The target is a bacterial LpdD-like chaperone-like domain-containing protein.

Target sequence: MVEYELTKGKGRVRIHATVNSMGSDLVVRIYNRNAHIGAVAIGDYDCEQERASVSVITRLGHKDDALAGEAAYLLSKSIKRAVCVIAGVHLDNITSEEIDKILANTRSAISEIVDVCNQQKHVN

Starting nanobody, numbered sequentially along its chain: QWQLVESGGGLVQAGGSLRLSCTASGFTKSLEYMGWYRQTAGNEREWVAFIYLEGYALYADSVEGRFTISRDNAKNTVYLQMNSLKPEDTAVYYCAASTDLLADYGGMDYWGQGTPVTVSS

Structure prediction before any mutation:
Amino acid sequence: MVEYELTKGKGRVRIHATVNSMGSDLVVRIYNRNAHIGAVAIGDYDCEQERASVSVITRLGHKDDALAGEAAYLLSKSIKRAVCVIAGVHLDNITSEEIDKILANTRSAISEIVDVCNQQKHVN
Amino acid sequence: QWQLVESGGGLVQAGGSLRLSCTASGFTKSLEYMGWYRQTAGNEREWVAFIYLEGYALYADSVEGRFTISRDNAKNTVYLQMNSLKPEDTAVYYCAASTDLLADYGGMDYWGQGTPVTVSS
Repeated sequence: MVEYELTKGKGRVRIHATVNSMGSDLVVRIYNRNAHIGAVAIGDYDCEQERASVSVITRLGHKDDALAGEAAYLLSKSIKRAVCVIAGVHLDNITSEEIDKILANTRSAISEIVDVCNQQKHVN
Repeated sequence: QWQLVESGGGLVQAGGSLRLSCTASGFTKSLEYMGWYRQTAGNEREWVAFIYLEGYALYADSVEGRFTISRDNAKNTVYLQMNSLKPEDTAVYYCAASTDLLADYGGMDYWGQGTPVTVSS
């Protein structure tokens, strides 16, 4: 898998995602323009048990652990590989509505990453 | 026909606890995630908590630390343990579910009828 990036949402709730390969595994950054690292998560997929599990390391910050953890869970379960997610999203005076939109934009980015992986893997 | 049936709502004093349950039946596919929304009069529904099949859970800021979501996959049932209840938690609580792991956030496909919760001061 080659390096690429996505943008989802508009205005204050716009997020960017960059995707790099490490072997068959992915390293994904989820961020906005003025962010710094808020959380790191590893999603791991156990092919024998067919289960995903997530470990999250959080710095002090708003919901970056939720972003990183959910992304790592969804990506690893969907592509059946290990995924490292680095999340850093910062907004001054963020509202609950804006948090919800950022989570939705992140899920939209995750869905596109999965589609790209499936297209590269199952081009028929 | 699929169903989502909520129970456990009622009247409780501030500082008290309630446990909501939602049992799913009649689905032909696994429910990839289940959760709870709530709605006060005149406002849009807001998410409260949801939980994925493997038990990964997320919470709204307003309830984190006070509410716990869990699921029993053998019973197709999700629970919301609500502790340290405040008058602000007064709402109709709706169970929601999706069979699609990657459905758009906030785009739950299936909804229960709602169970009212009243927290008196």

Every structure and every verdict on binding here comes from computation, not from measurement.

The first trial puts asparagine in place of the binder's Leu58, a CDR2 residue lying against target Ala66 and Glu70, and serine in place of Gly106, which makes no lasting contact from CDR3. Predicted affinity decreases. Asn58 hydrogen-bonds to Glu70, probably a poor exchange for the leucine's packing.

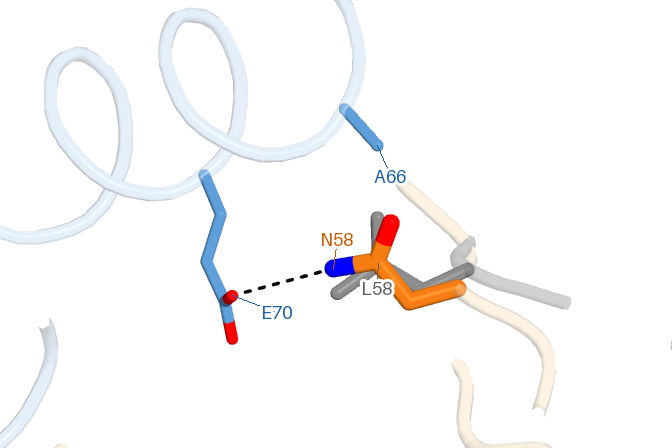
Asparagine (orange) in place of Leu58 (gray), with target Ala66 and Glu70 (blue). Only one of the repeated predictions is pictured each time, with dashes for its possible hydrogen bonds; the discussion ignores those that don't recur across predictions.

Next come leucine in place of Tyr52 and phenylalanine in place of Tyr105. In CDR2, Tyr52 hydrogen-bonds to target Glu70 and Arg107 and rests against Glu70, Tyr73 and Leu74; in CDR3, Tyr105 covers target Leu103 and Arg107. The predicted effect is strongly negative, and no reliable binding mode emerges. Losing the well-connected Tyr52 is the likelier cause, though the mutations are not separated.

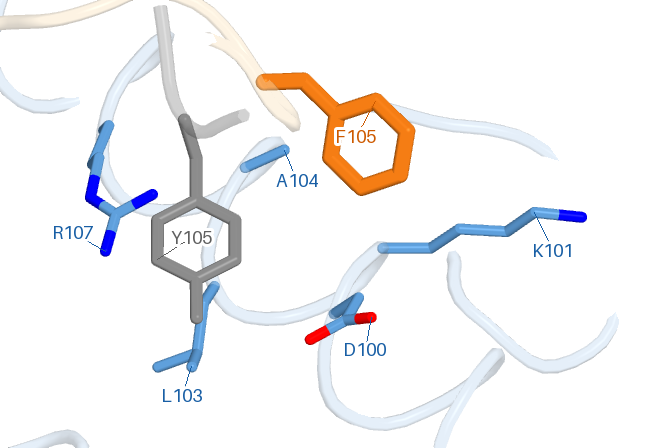
Phenylalanine in place of Tyr105, near target Leu103 and Arg107.

Isoleucine in place of Tyr59 alters a CDR2 residue whose backbone hydrogen-bonds to target Lys63. Predicted affinity is essentially unchanged, so the starting design remains the running best. That bond disappears while binder Tyr56 gains one to the backbone of target Ala66, perhaps in compensation.

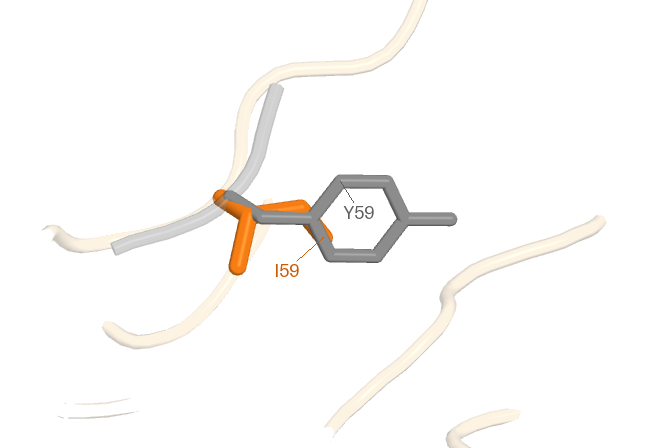
Isoleucine in place of Tyr59, with no target residue close enough to show.

The fourth trial pairs threonine in place of Tyr56 with glutamine in place of Leu101. Tyr56, in CDR2, lies across target Gly69, Glu70 and Tyr73 and hydrogen-bonds to the Glu70 backbone; Leu101, in CDR3, meets target Leu74 and Lys77. Predicted affinity decreases sharply. The nanobody cannot be placed with confidence, plausibly because two nonpolar contacts are weakened together.

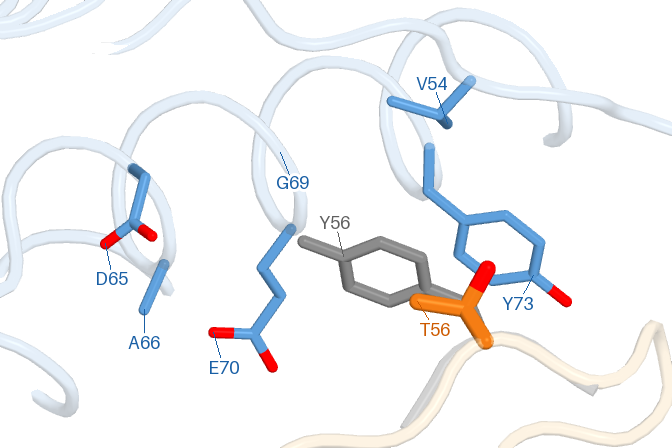
Threonine in place of Tyr56, overlaid on the earlier pose beside target Gly69, Glu70 and Tyr73.

Phenylalanine in place of Tyr56 removes just the hydroxyl from that same ring over target Gly69, Glu70 and Tyr73. The predicted effect is positive, and this becomes the running best. Phe56 keeps the packing without the hydrogen bond, and binder Glu54 now also leans on target Ala52. The ring appears to be what matters; the hydroxyl may not repay the cost of shedding its water.

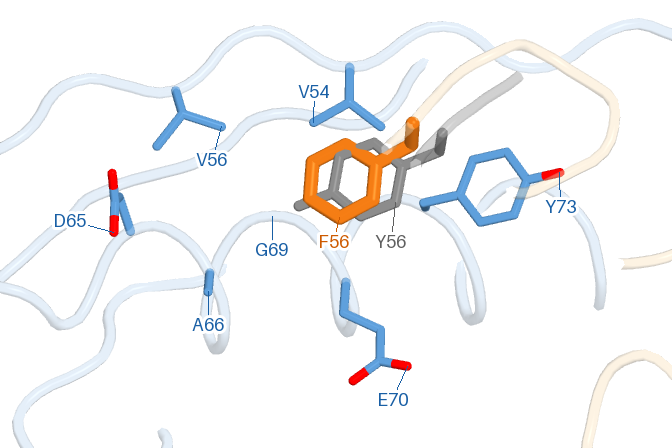
Phenylalanine in place of Tyr56, with target Gly69, Glu70 and Tyr73.

Within CDR3, valine goes in place of Leu101 and arginine in place of Ala103. Both original residues hydrogen-bond through their backbones to target Arg107, and the leucine also contacts Leu74 and Lys77. Predicted affinity decreases. Val101 reaches only Leu74, and Arg103 merely grazes Arg107. Shorter reach, repulsion between arginines, or both could be responsible.

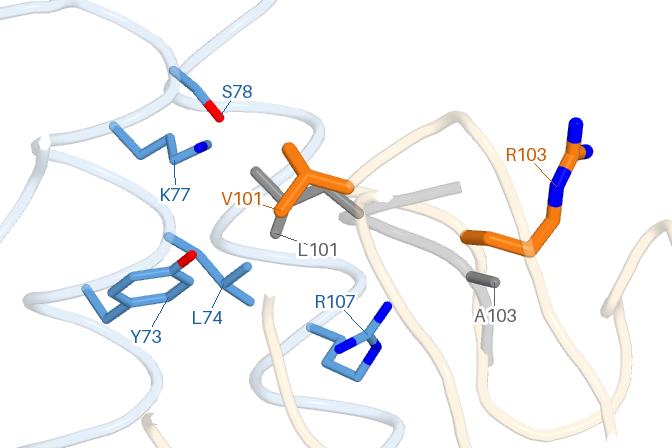
Valine in place of Leu101 and arginine in place of Ala103, with target Leu74, Lys77 and Arg107.

The seventh trial puts isoleucine in place of Tyr33, a CDR1 residue now just brushing target Arg107, and arginine in place of Tyr105, which here hydrogen-bonds to target Glu70 and covers Leu103 and Arg107. Predicted affinity increases, and both mutations are carried forward. Ile33 has no persistent contact, and Arg105 only skims target Asp100 and Leu103. Attraction to Asp100 may help, but the contacts do not really explain the gain.

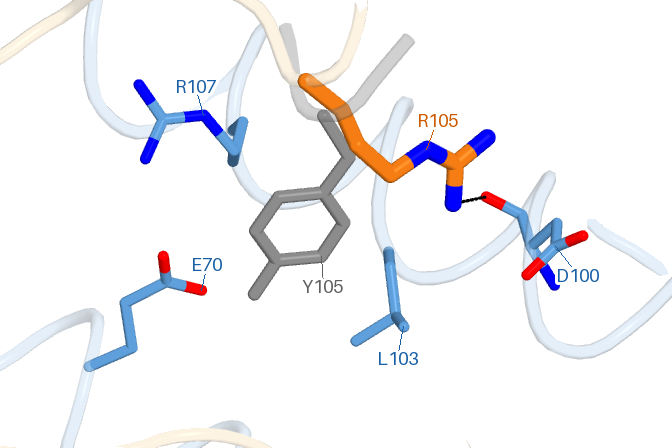
Arginine in place of Tyr105, with target Glu70, Asp100, Leu103 and Arg107.

Isoleucine in place of Leu53, which lightly touches target Tyr73 and Lys77 from CDR2, comes with asparagine in place of Leu102, which sits against target Leu74 and Val114 from CDR3 and bonds through its backbone to Arg107. A large decrease in predicted affinity follows. Ile53 behaves much as before, whereas Asn102 retains only a glancing contact with Arg107. That suggests the hydrophobic patch is poorly served by a polar amide.

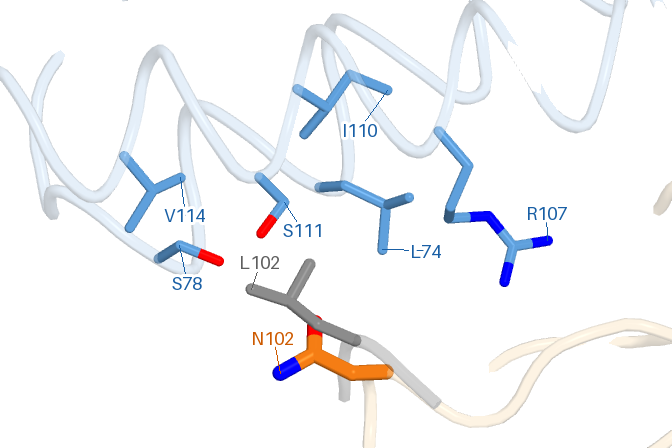
Asparagine in place of Leu102, with target Leu74, Arg107 and Val114.

The ninth trial revisits that patch with alanine in place of Leu102, adding asparagine in place of Asp104, which grazes target Arg107. The predicted effect is negative. Asn104 settles against Arg107, but Ala102 loses Leu74, Val114 and the backbone bond. Position 102 seems to need bulk as well as nonpolar character.

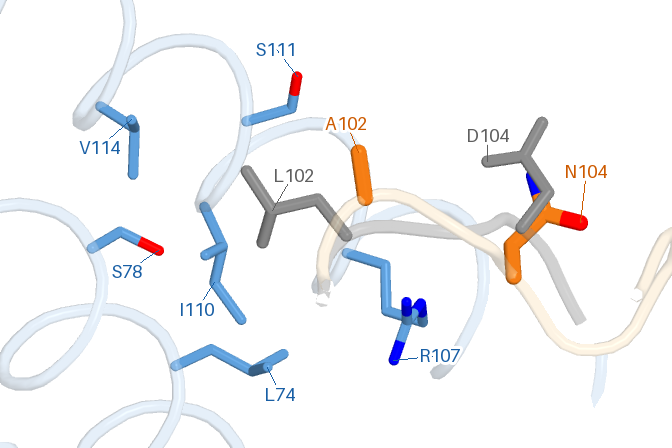
Alanine in place of Leu102 and asparagine in place of Asp104, with target Leu74, Arg107 and Val114.

Asparagine in place of Leu58, over target Ala66 and Glu70, returns alongside aspartate in place of Gly107, a CDR3 residue without a stable contact. Predicted affinity decreases. Asn58 again trades packing for a hydrogen bond to Glu70, while Asp107 stays unengaged. Two similar results with different partners point toward the asparagine, without isolating it.

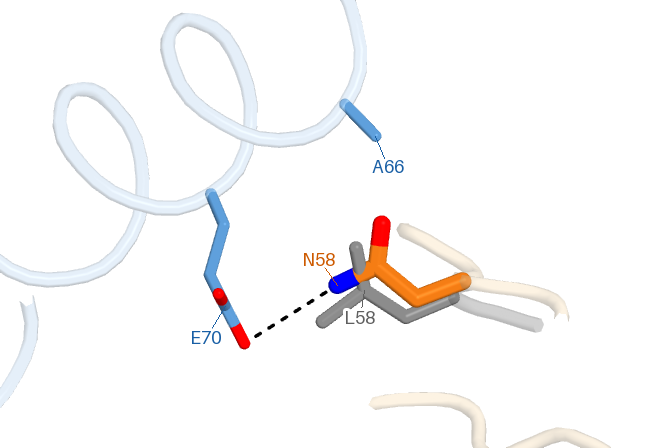
Asparagine in place of Leu58, beside target Ala66 and Glu70.

Leucine goes in place of Glu54, a CDR2 residue that forms a salt bridge with target Lys77, hydrogen-bonds to Tyr73 and the Ala52 backbone, and lies against all of them. The predicted effect is strongly negative. The nanobody docks differently, with Leu54 against target Glu70, Leu103 and Thr106 and its backbone bonded to Glu70 and Arg107. The carboxylate's polar network probably fixes the original orientation.

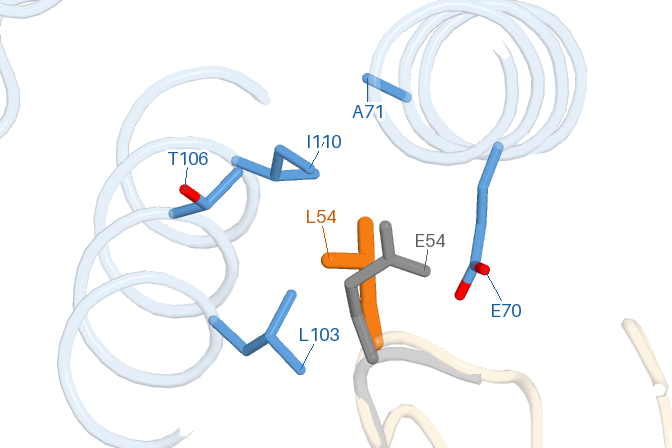
Leucine in place of Glu54, with the old binder overlaid on the new pose near target Glu70, Leu103 and Thr106.

Tyrosine in place of Phe56 restores the hydroxyl to the ring on target Gly69, Glu70 and Tyr73. Predicted affinity decreases. Tyr56 regains its bond to the Glu70 backbone and reaches target Val54, but binder Leu102 loses target Val114. The comparison now favors phenylalanine in both directions, so an extra hydrogen bond need not be a net gain.

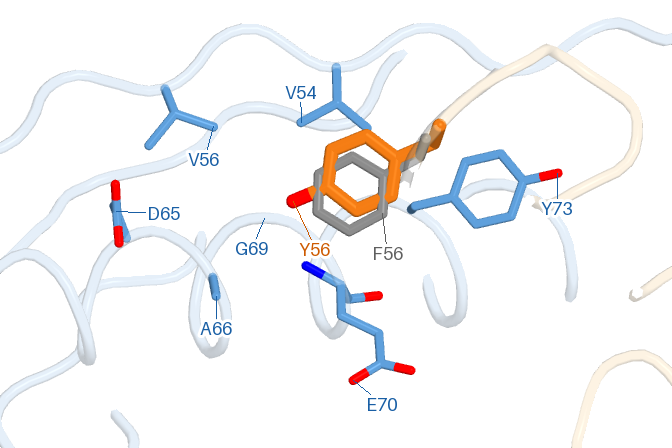
Tyrosine in place of Phe56, with target Val54, Gly69, Glu70 and Tyr73.

The thirteenth trial combines valine in place of Tyr52, the link between target Glu70 and Arg107, with phenylalanine in place of Glu54, the partner of target Ala52, Tyr73 and Lys77. Predicted affinity decreases steeply, leaving no trustworthy model of the complex. Neither new side chain can hydrogen-bond, so both polar networks are presumably lost.

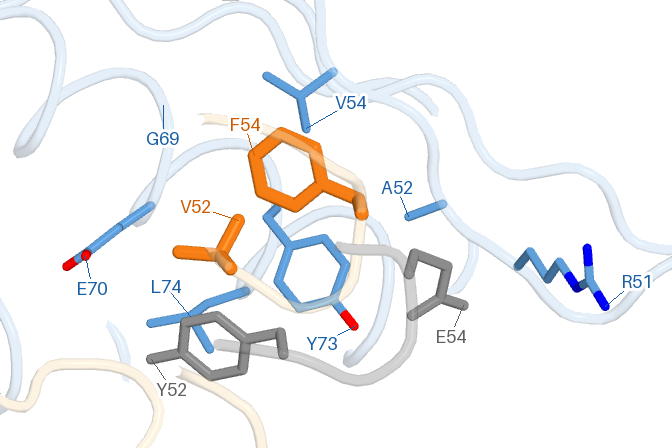
Valine in place of Tyr52 and phenylalanine in place of Glu54, with target Ala52, Glu70, Tyr73 and Leu74.

Isoleucine in place of Leu58 shifts the branch point of the side chain on target Ala66 and Glu70. The predicted effect is about neutral, and the running best keeps its leucine. Ile58 contacts only Glu70, but apparently preserves enough nonpolar packing.

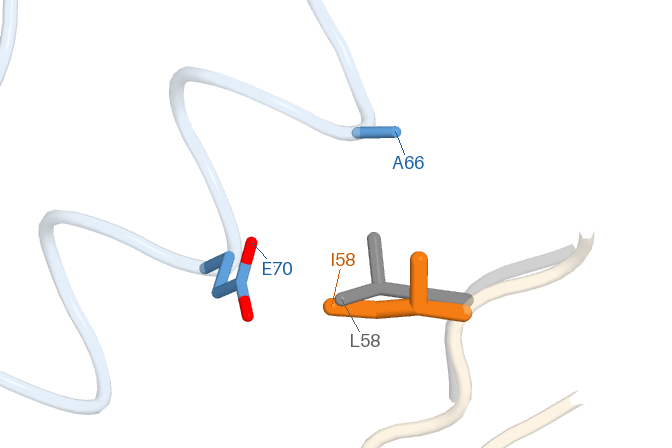
Isoleucine in place of Leu58, with target Ala66 and Glu70.

Glutamate in place of Leu101, which rests on target Leu74 and Lys77, is tried with asparagine in place of Arg105, which skims target Asp100 and Leu103. The predicted effect is severely negative, with no dependable docking. Although glutamate could in principle pair with Lys77, a charge beside Leu74 may be costly, and removing the arginine could add to the loss.

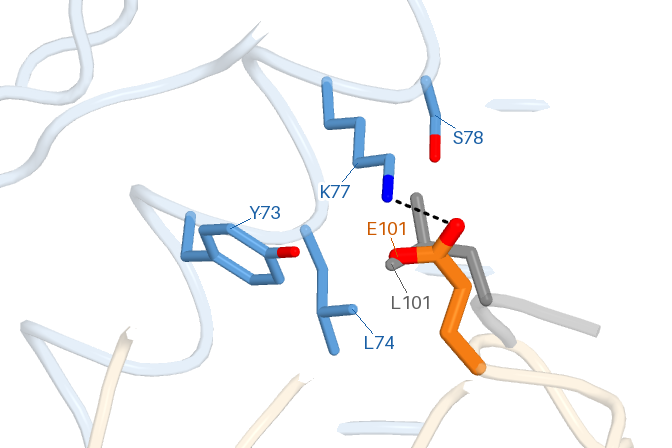
Glutamate in place of Leu101, with target Tyr73, Leu74, Lys77 and Ser78.

Proline in place of Ser30 changes a CDR1 position with no sustained target contact. Predicted affinity holds roughly level, and the mutation is not kept. Pro30 also stays off the interface, which may explain the tolerance; elsewhere, Phe56 gains target Val54 and Leu102 loses target Val114.

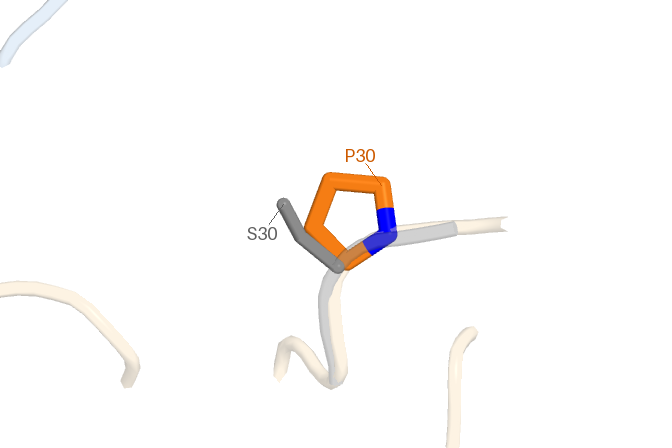
Proline in place of Ser30, with no target residue near enough to draw.

The seventeenth trial puts isoleucine in place of Leu58, on target Ala66 and Glu70, and aspartate in place of the unengaged Gly106. Predicted affinity increases, giving a new running best. Ile58 contacts Ala66, Glu70 and now Leu103. Binder Trp47, Phe50 and Asp61 gain packing against target Leu103, Arg107 and Ser96 respectively, while Glu54 loses its packing against target Ala52. Asp106 has no regular contact, yet isoleucine alone was neutral, so the aspartate may act indirectly, perhaps by reshaping CDR3.

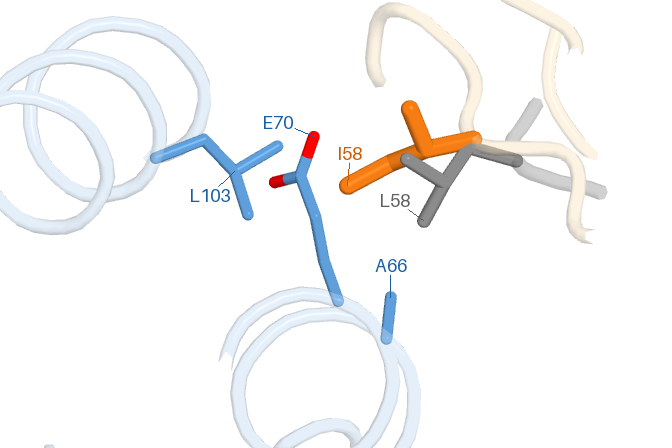
Isoleucine in place of Leu58, with target Ala66, Glu70 and Leu103.

That design is the best overall, carrying Ile33, Phe56, Ile58, Arg105 and Asp106. Its predicted affinity is far above that of the start, and its interface is modelled with confidence.

Final sequence: QWQLVESGGGLVQAGGSLRLSCTASGFTKSLEIMGWYRQTAGNEREWVAFIYLEGFAIYADSVEGRFTISRDNAKNTVYLQMNSLKPEDTAVYYCAASTDLLADRDGMDYWGQGTPVTVSS

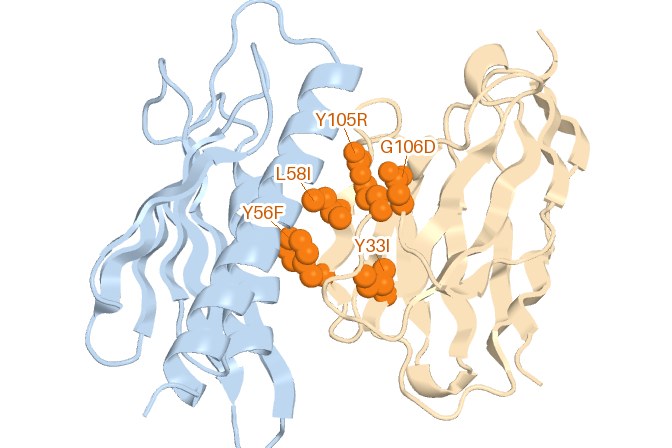
The whole final complex, with the target pale blue, the binder pale orange and the mutated side chains as orange spheres.

The predictions favor a binder that holds the target's helical face through CDR2 and CDR3. In CDR2, that means Tyr52 bridging target Glu70 and Arg107, Glu54 engaging target Ala52, Tyr73 and Lys77, a plain phenyl ring at 56, and a branched aliphatic side chain at 58. In CDR3, they favor leucines at 101 and 102 to cover target Leu74, Lys77 and Val114, with the Ala103 backbone bonded to target Arg107. Around this core, binder Glu32 pairs with target Lys77, and framework Trp47 and Asp61 meet the target helix spanning Ser96 to Leu103. Arg105, which ends up bonded to the backbone of target Asp100, is supported only together with Ile33, and Asp106 only together with Ile58.

The predictions disfavor designs that make binder positions 58, 101 or 102 polar, shorten the CDR3 leucines, lose the ring at 52 or 56, or replace Glu54 with a hydrophobic residue. At 56 and 58, they prefer nonpolar packing to an added hydrogen bond.